User: What surface of the target does this antibody Fv cover?

Expert: The target is 50S ribosomal protein L17 from the Parcubacteria group. The modelled site consists of helices and neighbouring loops, with hydrophobic side chains set among polar and charged ones. All structures and binding effects here come from computation, and none is measured.

User: Here are the sequences, numbered sequentially along each chain rather than by an antibody scheme.

Target: MRHQSNKKILSLRYDQRRSLLKSLAQSLILHEKLTTTETKAKTIKPIVEKMITRAKKQDISAIRLLRRSLSEVAVKKLMKLAQRYALRPGGYLHLVKLPSRLQDAAPQALITFTE

Starting Fv: VH: QVQLQESGPGLVAPSQSLSITCTVSGFSLTSYAVNWVRQPPGKGLEWLGMIDVRGITNYNSALKSRLSISKDNSKSQVFLKMNSLHTDDTARYYCARGEVYSMAYWGQGTTVTVSS VL: DIVLTQSPASLSASVGETVTITCRASGNLDKGLAWYQQKQGKSPQLLVYYIFLVEDGVPSRFSGSGSGTQYSLKINSLQPDDFGSYYCQHYDKLITFGGGTKLEIK

Here is the predicted structure of the unmutated complex.
């Protein structure tokens, strides 16, 4: 059941919602941080962590798999980021809830790459 | 800013040992491997070896018996030692940070001349 | 050990021309191949890694391609700053460089 506070985004057609999540994943990868609603952040975190796990293979097959979901620019960034985590088994992303600064109902969150 | 700087002896006699220090800044040796590469005058690049984040080393097969690479993570230093020098070991010696199976950051290199 | 054979060893070209430098591997490369530029008296500079990924700050007129044992670096519309030596490089437990290609102005 979609959350009422995100009705516009969550009521998008299935294809349009996948495109939005892909765009958010690319933004997180390219900028190493993303501020968005808590719901979107919680949804994207496991998706991007799985992409990091794939990128940790550091081979051409990983690049090809990631290119099915990400732009070439995002794949380049992700391949370099994933090397930071070569010895870490998990926990690549940090999600922090943010205090509400606007009067909208949607809780916000910051998601970043772990140092 | 990522930087690497080599420091070596300049002139060394044949049959002696070469010691070069690579001092790094802007990154941790626990996060990136470091490679050693040399270039004889007027010739191409030759990889010597590397030390990874865990301290595990790999060496050029032809030079393996004469090479030793070590590091001190707390001093941000990587060390190259080469024994039993010959005049053919005259070259510019580089250290470079490894990333995605390539080397994006290089030191300026240090010239070592092996001569009587 | 993988052996990389570059060709040509030397190449002359004019500003504005498009050139291609090749690198042949003695076996298949699963971790891909990198390309470096080295200008006279300077340290090598990474251009391309994983066959076709262009390093940040490198002009888009540089591109890499290849598969299996055959790889190429293409330089579109040569600029004066592009003259120097070019090296391919592979990683397979050990690192191997090609012999180099010297690119000179015609």
């Amino acid at each position: 059941m979609r959350h009422q506070s995100n009705k516009k985004i969550l009521s998008l057609r299935y294809d349009q919602r996948r495109s939005l999540l892909k765009s958010l994943a690319q933004s997180l990868i390219l900028h190493e941080k993303l501020t968005t609603t808590e719901t979107k952040a919680k949804t994207i975190k496991p998706i991007v962590e799985k992409m990091i796990t794939r990128a940790k293979k550091q081979d051409i097959s990983a690049i090809r798999l990631l290119r099915r979901s990400l732009s070439e620019v995002a794949v380049k960034k992700l391949m370099k980021l994933a090397q930071r985590y070569a010895l870490r088994p998990g926990g690549y992303l940090h999600l922090v809830k943010l205090p509400s600064r606007l009067q909208d109902a949607a809780p916000q969150a910051l998601i970043t790459f772990t140092e | 800013q990522v930087q690497l700087q080599e420091s070596g002896p300049g002139l060394v006699a044949p049959s002696q040992s070469l010691s070069i220090t690579c001092t790094v800044s802007g990154f941790s040796l626990t996060s990136y491997a470091v490679n050693w590469v040399r270039q004889p005058p007027g010739k191409g690049l030759e990889w010597l070896g590397m030390i990874d984040v865990r301290g595990i080393t790999n060496y050029n097969s032809a030079l393996k018996s004469r090479l030793s690479i070590s590091k001190d993570n707390s001093k941000s230093q990587v060390f190259l030692k080469m024994n039993s020098l010959h005049t053919d070991d005259t070259a510019r010696y580089y250290c470079a940070r490894g990333e995605v199976y390539s080397m994006a950051y290089w030191g300026q290199g240090t010239t070592v001349t092996v001569s009587s | 050990d993988i052996v990389l054979t570059q060709s040509p060893a030397s190449l002359s070209a004019s500003v504005g021309e498009t050139v291609t430098i090749t690198c042949r591997a003695s076996g298949n490369l699963d971790k891909g191949l990198a390309w470096y530029q080295q200008k006279q008296g300077k340290s090598p500079q990474l251009l391309v890694y994983y066959i076709f990924l262009v390093e940040d700050g490198v002009p888009s007129r540089f591109s890499g391609s290849g598969s299996g044992t055959q790889y190429s670096l293409k330089i579109n519309s040569l600029q004066p700053d592009d003259f120097g030596s070019y090296y391919c490089q592979h990683y397979d437990k050990l690192i191997t460089f090609g012999g180099g290609t010297k690119l000179e102005i015609k």

Each variant is built on and compared with the template, the best design so far. Is VH Glu99Gly beneficial, detrimental or neutral?

Expert: Detrimental, by prediction. It removes an acidic side chain from CDR-H3 and may loosen the backbone. Neither the starting Fv nor this variant is placed reliably on the target, so contacts cannot explain the decline.

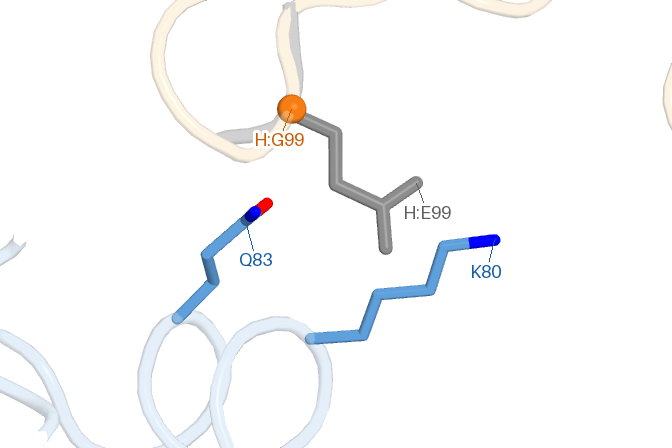
VH Glu99Gly near target Lys80 and Gln83, with the old side chain in gray, the new in orange and target residues in blue. Only one of the repeated predictions is pictured each time, with dashes for its possible hydrogen bonds; the description keeps to bonds found in a majority of the models.

User: Does VH Glu99Ser improve the fit to the target?

Expert: No, predicted binding worsens, and the pose remains uncertain. Serine and glycine both give up glutamate's length and charge, so one of those properties may matter here.

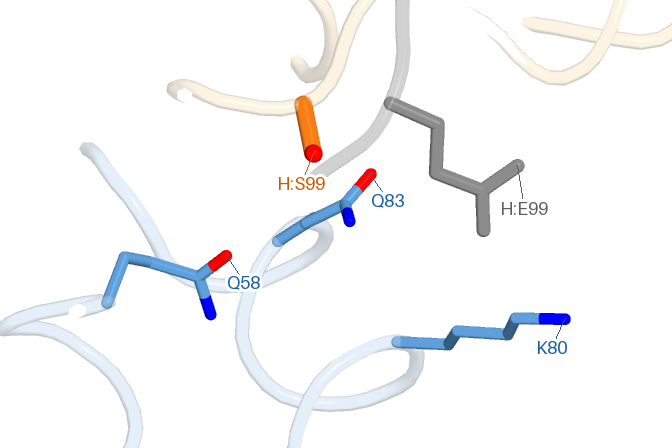
VH Glu99Ser with target Gln58, Lys80 and Gln83.

User: Is binding lost with VL Leu53Asn?

Expert: Yes, it is predicted to decline. A polar amide replaces a hydrophobic side chain in CDR-L2, but with no dependable pose, I cannot point to a lost contact.

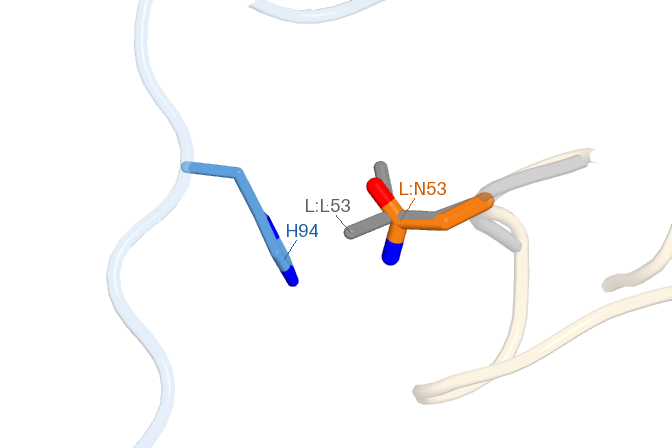
VL Leu53Asn with target His94, the old binder superposed on the new pose.

User: How would you label VH Val100Ser + VL Leu53Gly?

Expert: Detrimental in the prediction. CDR-H3 and CDR-L2 each lose a branched hydrophobic side chain. The binding arrangement is still unresolved, and neither mutation can be blamed separately.

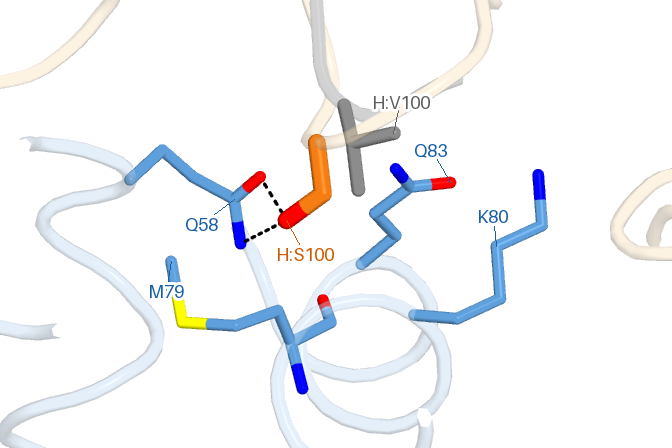
VH Val100Ser with target Gln58, Met79, Lys80 and Gln83.

User: Does VH Arg54Phe + VL Asp30Phe make the surfaces more complementary?

Expert: No, modelled binding worsens. Aromatic rings replace charges in CDR-H2 and CDR-L1, without producing a trustworthy pose from which to read a cause.

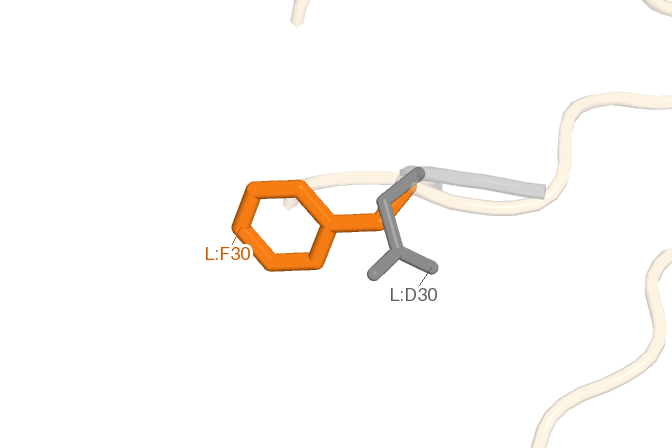
VL Asp30Phe, with no target residue close enough to draw.

User: Does VH Arg54Lys cost any binding?

Expert: Yes, predicted binding falls. Lysine keeps the positive charge but lacks arginine's flat guanidinium group. Charge alone may not suffice, though the placement is too uncertain to confirm that.

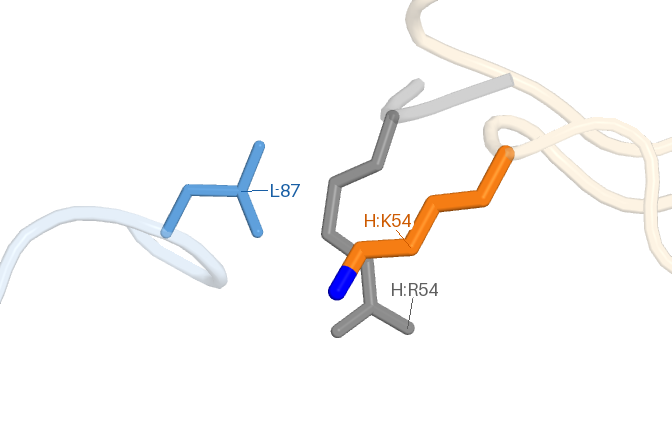
VH Arg54Lys with target Leu87.

User: Which label fits VL Gly32Ser?

Expert: Detrimental, as computed. Serine adds bulk and restricts the CDR-L1 backbone, but without a settled pose the reason stays open. The starting Fv is still the template.

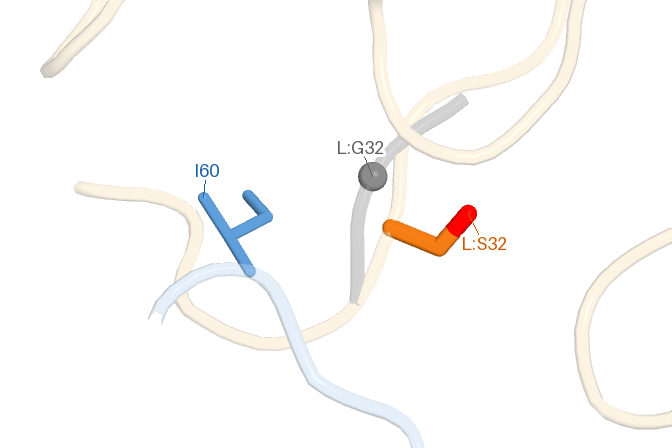
VL Gly32Ser with target Ile60.

User: Does VH Val100Asn improve complementarity?

Expert: Yes, predicted binding improves greatly, and this variant becomes the template. With valine there is no reliable pose, whereas now one emerges in which VH Asn100 hydrogen-bonds to target Gln83. An amide can donate and accept hydrogen bonds, which valine's side chain cannot, and that may help position CDR-H3. Serine is polar too, but it is shorter and appears only alongside VL Leu53Gly, so it is no clean comparison.

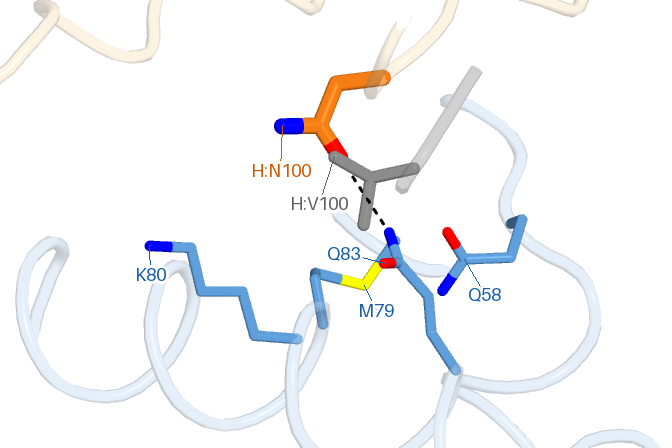
VH Val100Asn with target Gln58, Met79, Lys80 and Gln83.

User: Is binding lost with VL Lys31Tyr?

Expert: Yes, it drops sharply in the prediction, and the pose becomes unreliable. VL Lys31, in CDR-L1, has no persistent contact with the target, so the contacts do not account for this. A residue can evidently matter to the model without visibly holding the target.

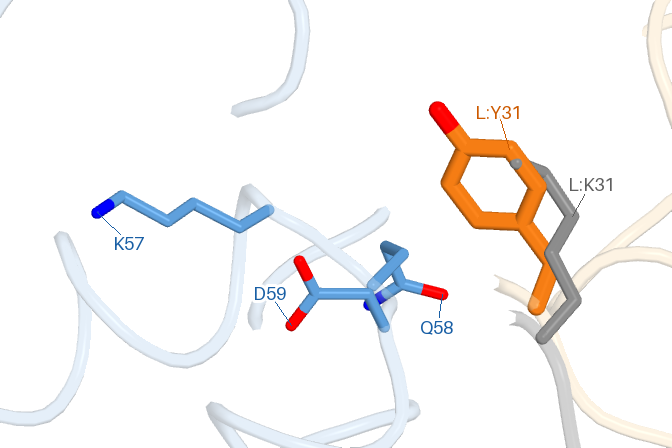
VL Lys31Tyr with target Lys57, Gln58 and Asp59.

User: Is VL Tyr50Met + Phe52Ile beneficial, detrimental or neutral?

Expert: Strongly detrimental, by prediction. In the template's CDR-L2, Tyr50 hydrogen-bonds to the backbone of target Gln58 and lies against Gln58, Asp59, Ile63 and Met79. VL Phe52 rests on target Ile60, Ile63 and Arg64. The variant has no clear pose. Both replacements are hydrophobic, so the loss may reflect the missing flat rings or the tyrosine hydroxyl, though the pair cannot be separated.

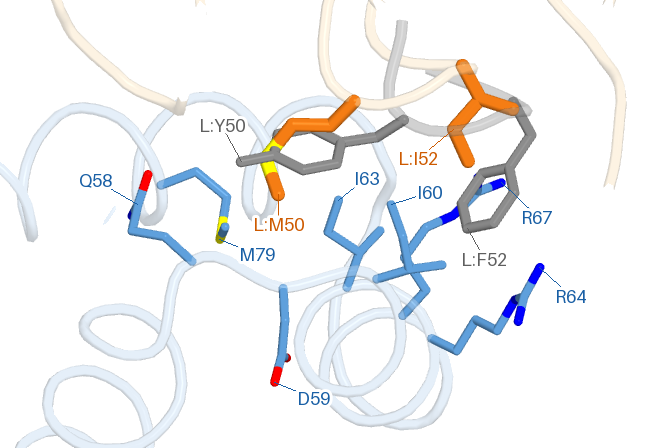
VL Tyr50Met + Phe52Ile with target residues including Gln58, Ile60, Ile63, Arg64 and Met79.

User: Does VL Tyr49Trp + Glu55Leu give a better fit?

Expert: No, predicted binding is much worse. VL Tyr49, a framework residue, leans on target Lys76, which Glu55 of CDR-L2 only grazes. After the mutations, the Fv cannot be placed with confidence. The larger ring might crowd the lysine, or losing a nearby negative charge might hurt, or both.

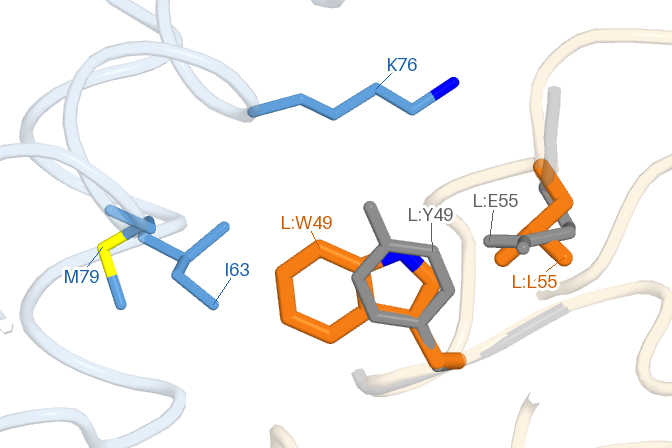
VL Tyr49Trp + Glu55Leu with target Ile63, Lys76 and Met79, the variant superposed on the earlier design's pose.

User: Does VL Asp56Ala give up any binding?

Expert: Yes, the predicted loss is large. Asp56, in CDR-L2, forms a salt bridge with target Lys76. Alanine cannot make that pairing, and the pose is no longer well defined. This single mutation suggests that the carboxylate helps stabilize this template's arrangement.

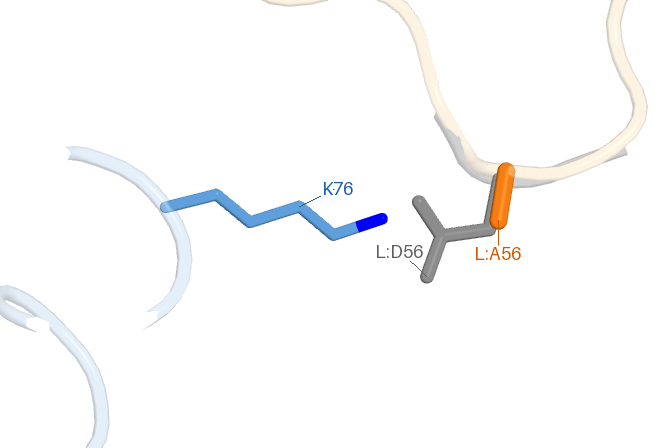
VL Asp56Ala with target Lys76.

User: What label does VL Phe52Tyr + Leu53His get?

Expert: Detrimental, by a wide computed margin. VL Phe52 covers target Ile60, Ile63 and Arg64, while VL Leu53 sits against target Ile63, Glu72 and Lys76. The variant loses that defined placement. Both mutations bring polar groups toward Ile63, where burying them could be costly, but their individual shares are unknown.

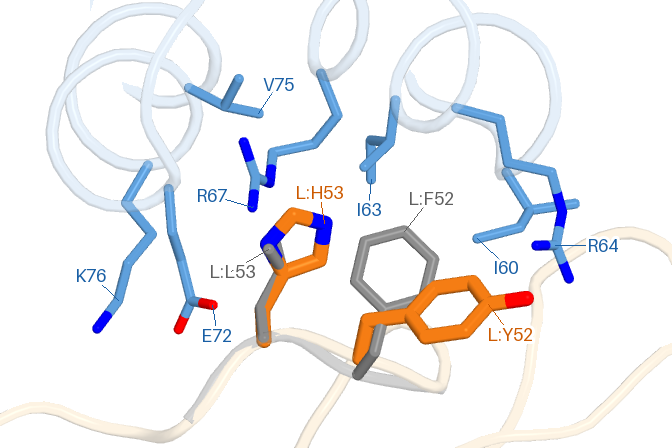
VL Phe52Tyr + Leu53His with target residues including Ile60, Ile63, Glu72 and Lys76, the variant superposed on the earlier design's pose.

User: Does VL Leu53Phe improve complementarity?

Expert: Yes, modelled binding improves, making this the template. Phenylalanine keeps leucine's contacts with target Ile63, Glu72 and Lys76 and also reaches Val75, although the backbone of VL Val54 loses a hydrogen bond to target Glu72. The larger nonpolar surface probably fills this patch better. That fits the poorer results with asparagine, glycine and histidine here, though the latter two come with other mutations.

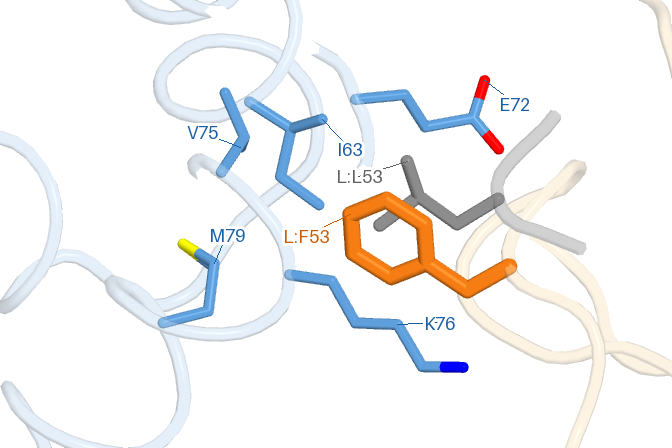
VL Leu53Phe with target Ile63, Glu72, Val75, Lys76 and Met79.

User: Is binding lost with VL Val54Leu?

Expert: No, predicted binding is about the same, and the template keeps valine. Either residue at this CDR-L2 position makes a backbone hydrogen bond to target Lys76. Since that link uses the main chain, a modest change of side chain plausibly matters little.

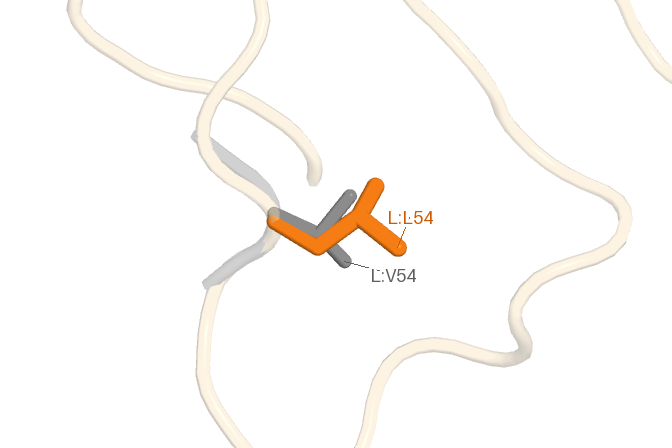
VL Val54Leu, with no target residue near enough to show.

User: How would you classify VH Ser31Gly + Tyr101Arg?

Expert: Beneficial in the prediction, so it becomes the template. Position 31, in CDR-H1, has no lasting target contact as serine or glycine. In CDR-H3, Tyr101 lies against target Gln58 and hydrogen-bonds to its backbone. Arg101 does both and also bonds to the backbone of target Lys57. Its long side chain and multiple donors suit backbone carbonyls, but the glycine may contribute too.

Other contacts shift as well. VH Arg54 now meets target Leu87, and VL Tyr50 gains a hydrogen bond to target Gln58 and packing with Ile60. VL Phe52 leaves target Ile60, while target Lys76 loses both its contact with VL Tyr49 and its salt bridge with VL Asp56. That bridge therefore seems dispensable in this arrangement.

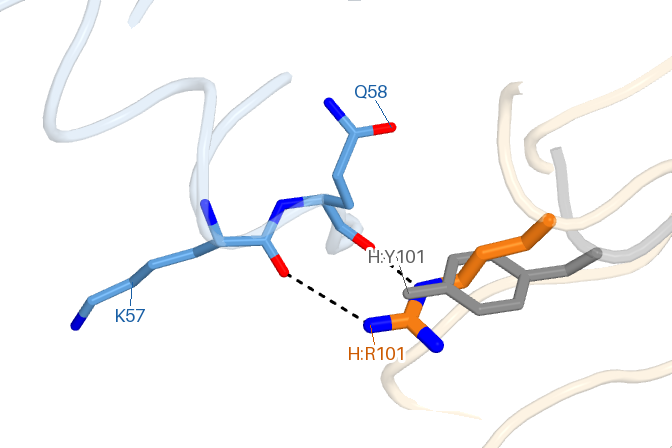
VH Tyr101Arg with target Lys57 and Gln58.

User: Which design comes out best overall?

Expert: The one carrying VH Ser31Gly + Val100Asn + Tyr101Arg and VL Leu53Phe. It is predicted to bind far better than the starting Fv, with moderate confidence in the interface.

Final Fv: VH: QVQLQESGPGLVAPSQSLSITCTVSGFSLTGYAVNWVRQPPGKGLEWLGMIDVRGITNYNSALKSRLSISKDNSKSQVFLKMNSLHTDDTARYYCARGENRSMAYWGQGTTVTVSS VL: DIVLTQSPASLSASVGETVTITCRASGNLDKGLAWYQQKQGKSPQLLVYYIFFVEDGVPSRFSGSGSGTQYSLKINSLQPDDFGSYYCQHYDKLITFGGGTKLEIK

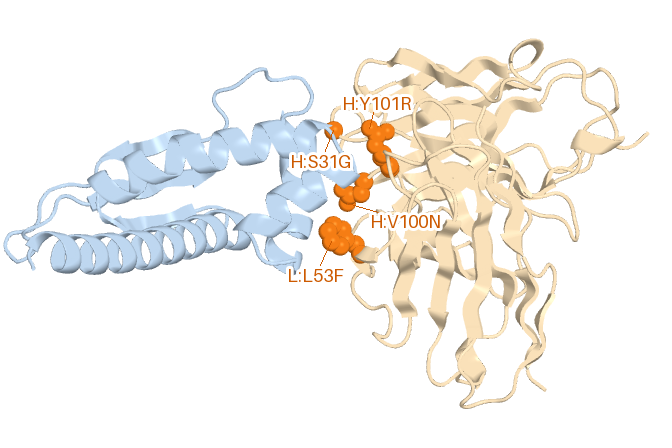
The whole final complex, with the target in pale blue, the binder in pale orange and side chains that differ from the start as orange spheres.

User: What does this target want from a binder?

Expert: The predictions favor an aromatic, largely nonpolar CDR-L2 over target Ile60, Ile63, Val75 and Met79. VL Tyr50 combines broad packing with a hydrogen bond to target Gln58, VL Ile51 covers Ile60, and VL Phe52 and Phe53 share Ile63, with Phe53 extending to Val75. Main-chain hydrogen bonds from VL Asp30 to target Ile60 and from VL Val54 to target Lys76 flank this patch.

In CDR-H3 they favor polar side chains: VH Glu99 against target Lys80 and Gln83, a long hydrogen-bond donor at VH 101 for the Lys57 and Gln58 backbone, and asparagine at VH 100. That asparagine brings a large predicted gain, although its bond to Gln83 is not among the final model's contacts. VH Val53 and Arg54 add packing on target Leu87.

The predictions argue against small or polar residues at VL 53, replacing VL Tyr50 and Phe52 together, tyrosine at VL 31, and the combination VL Tyr49Trp + Glu55Leu. They also favor keeping VL Asp56, even though its salt bridge does not persist. More tentatively, since those comparisons lack reliable poses, they favor leaving VH Glu99, VH Arg54 and VL Gly32 alone.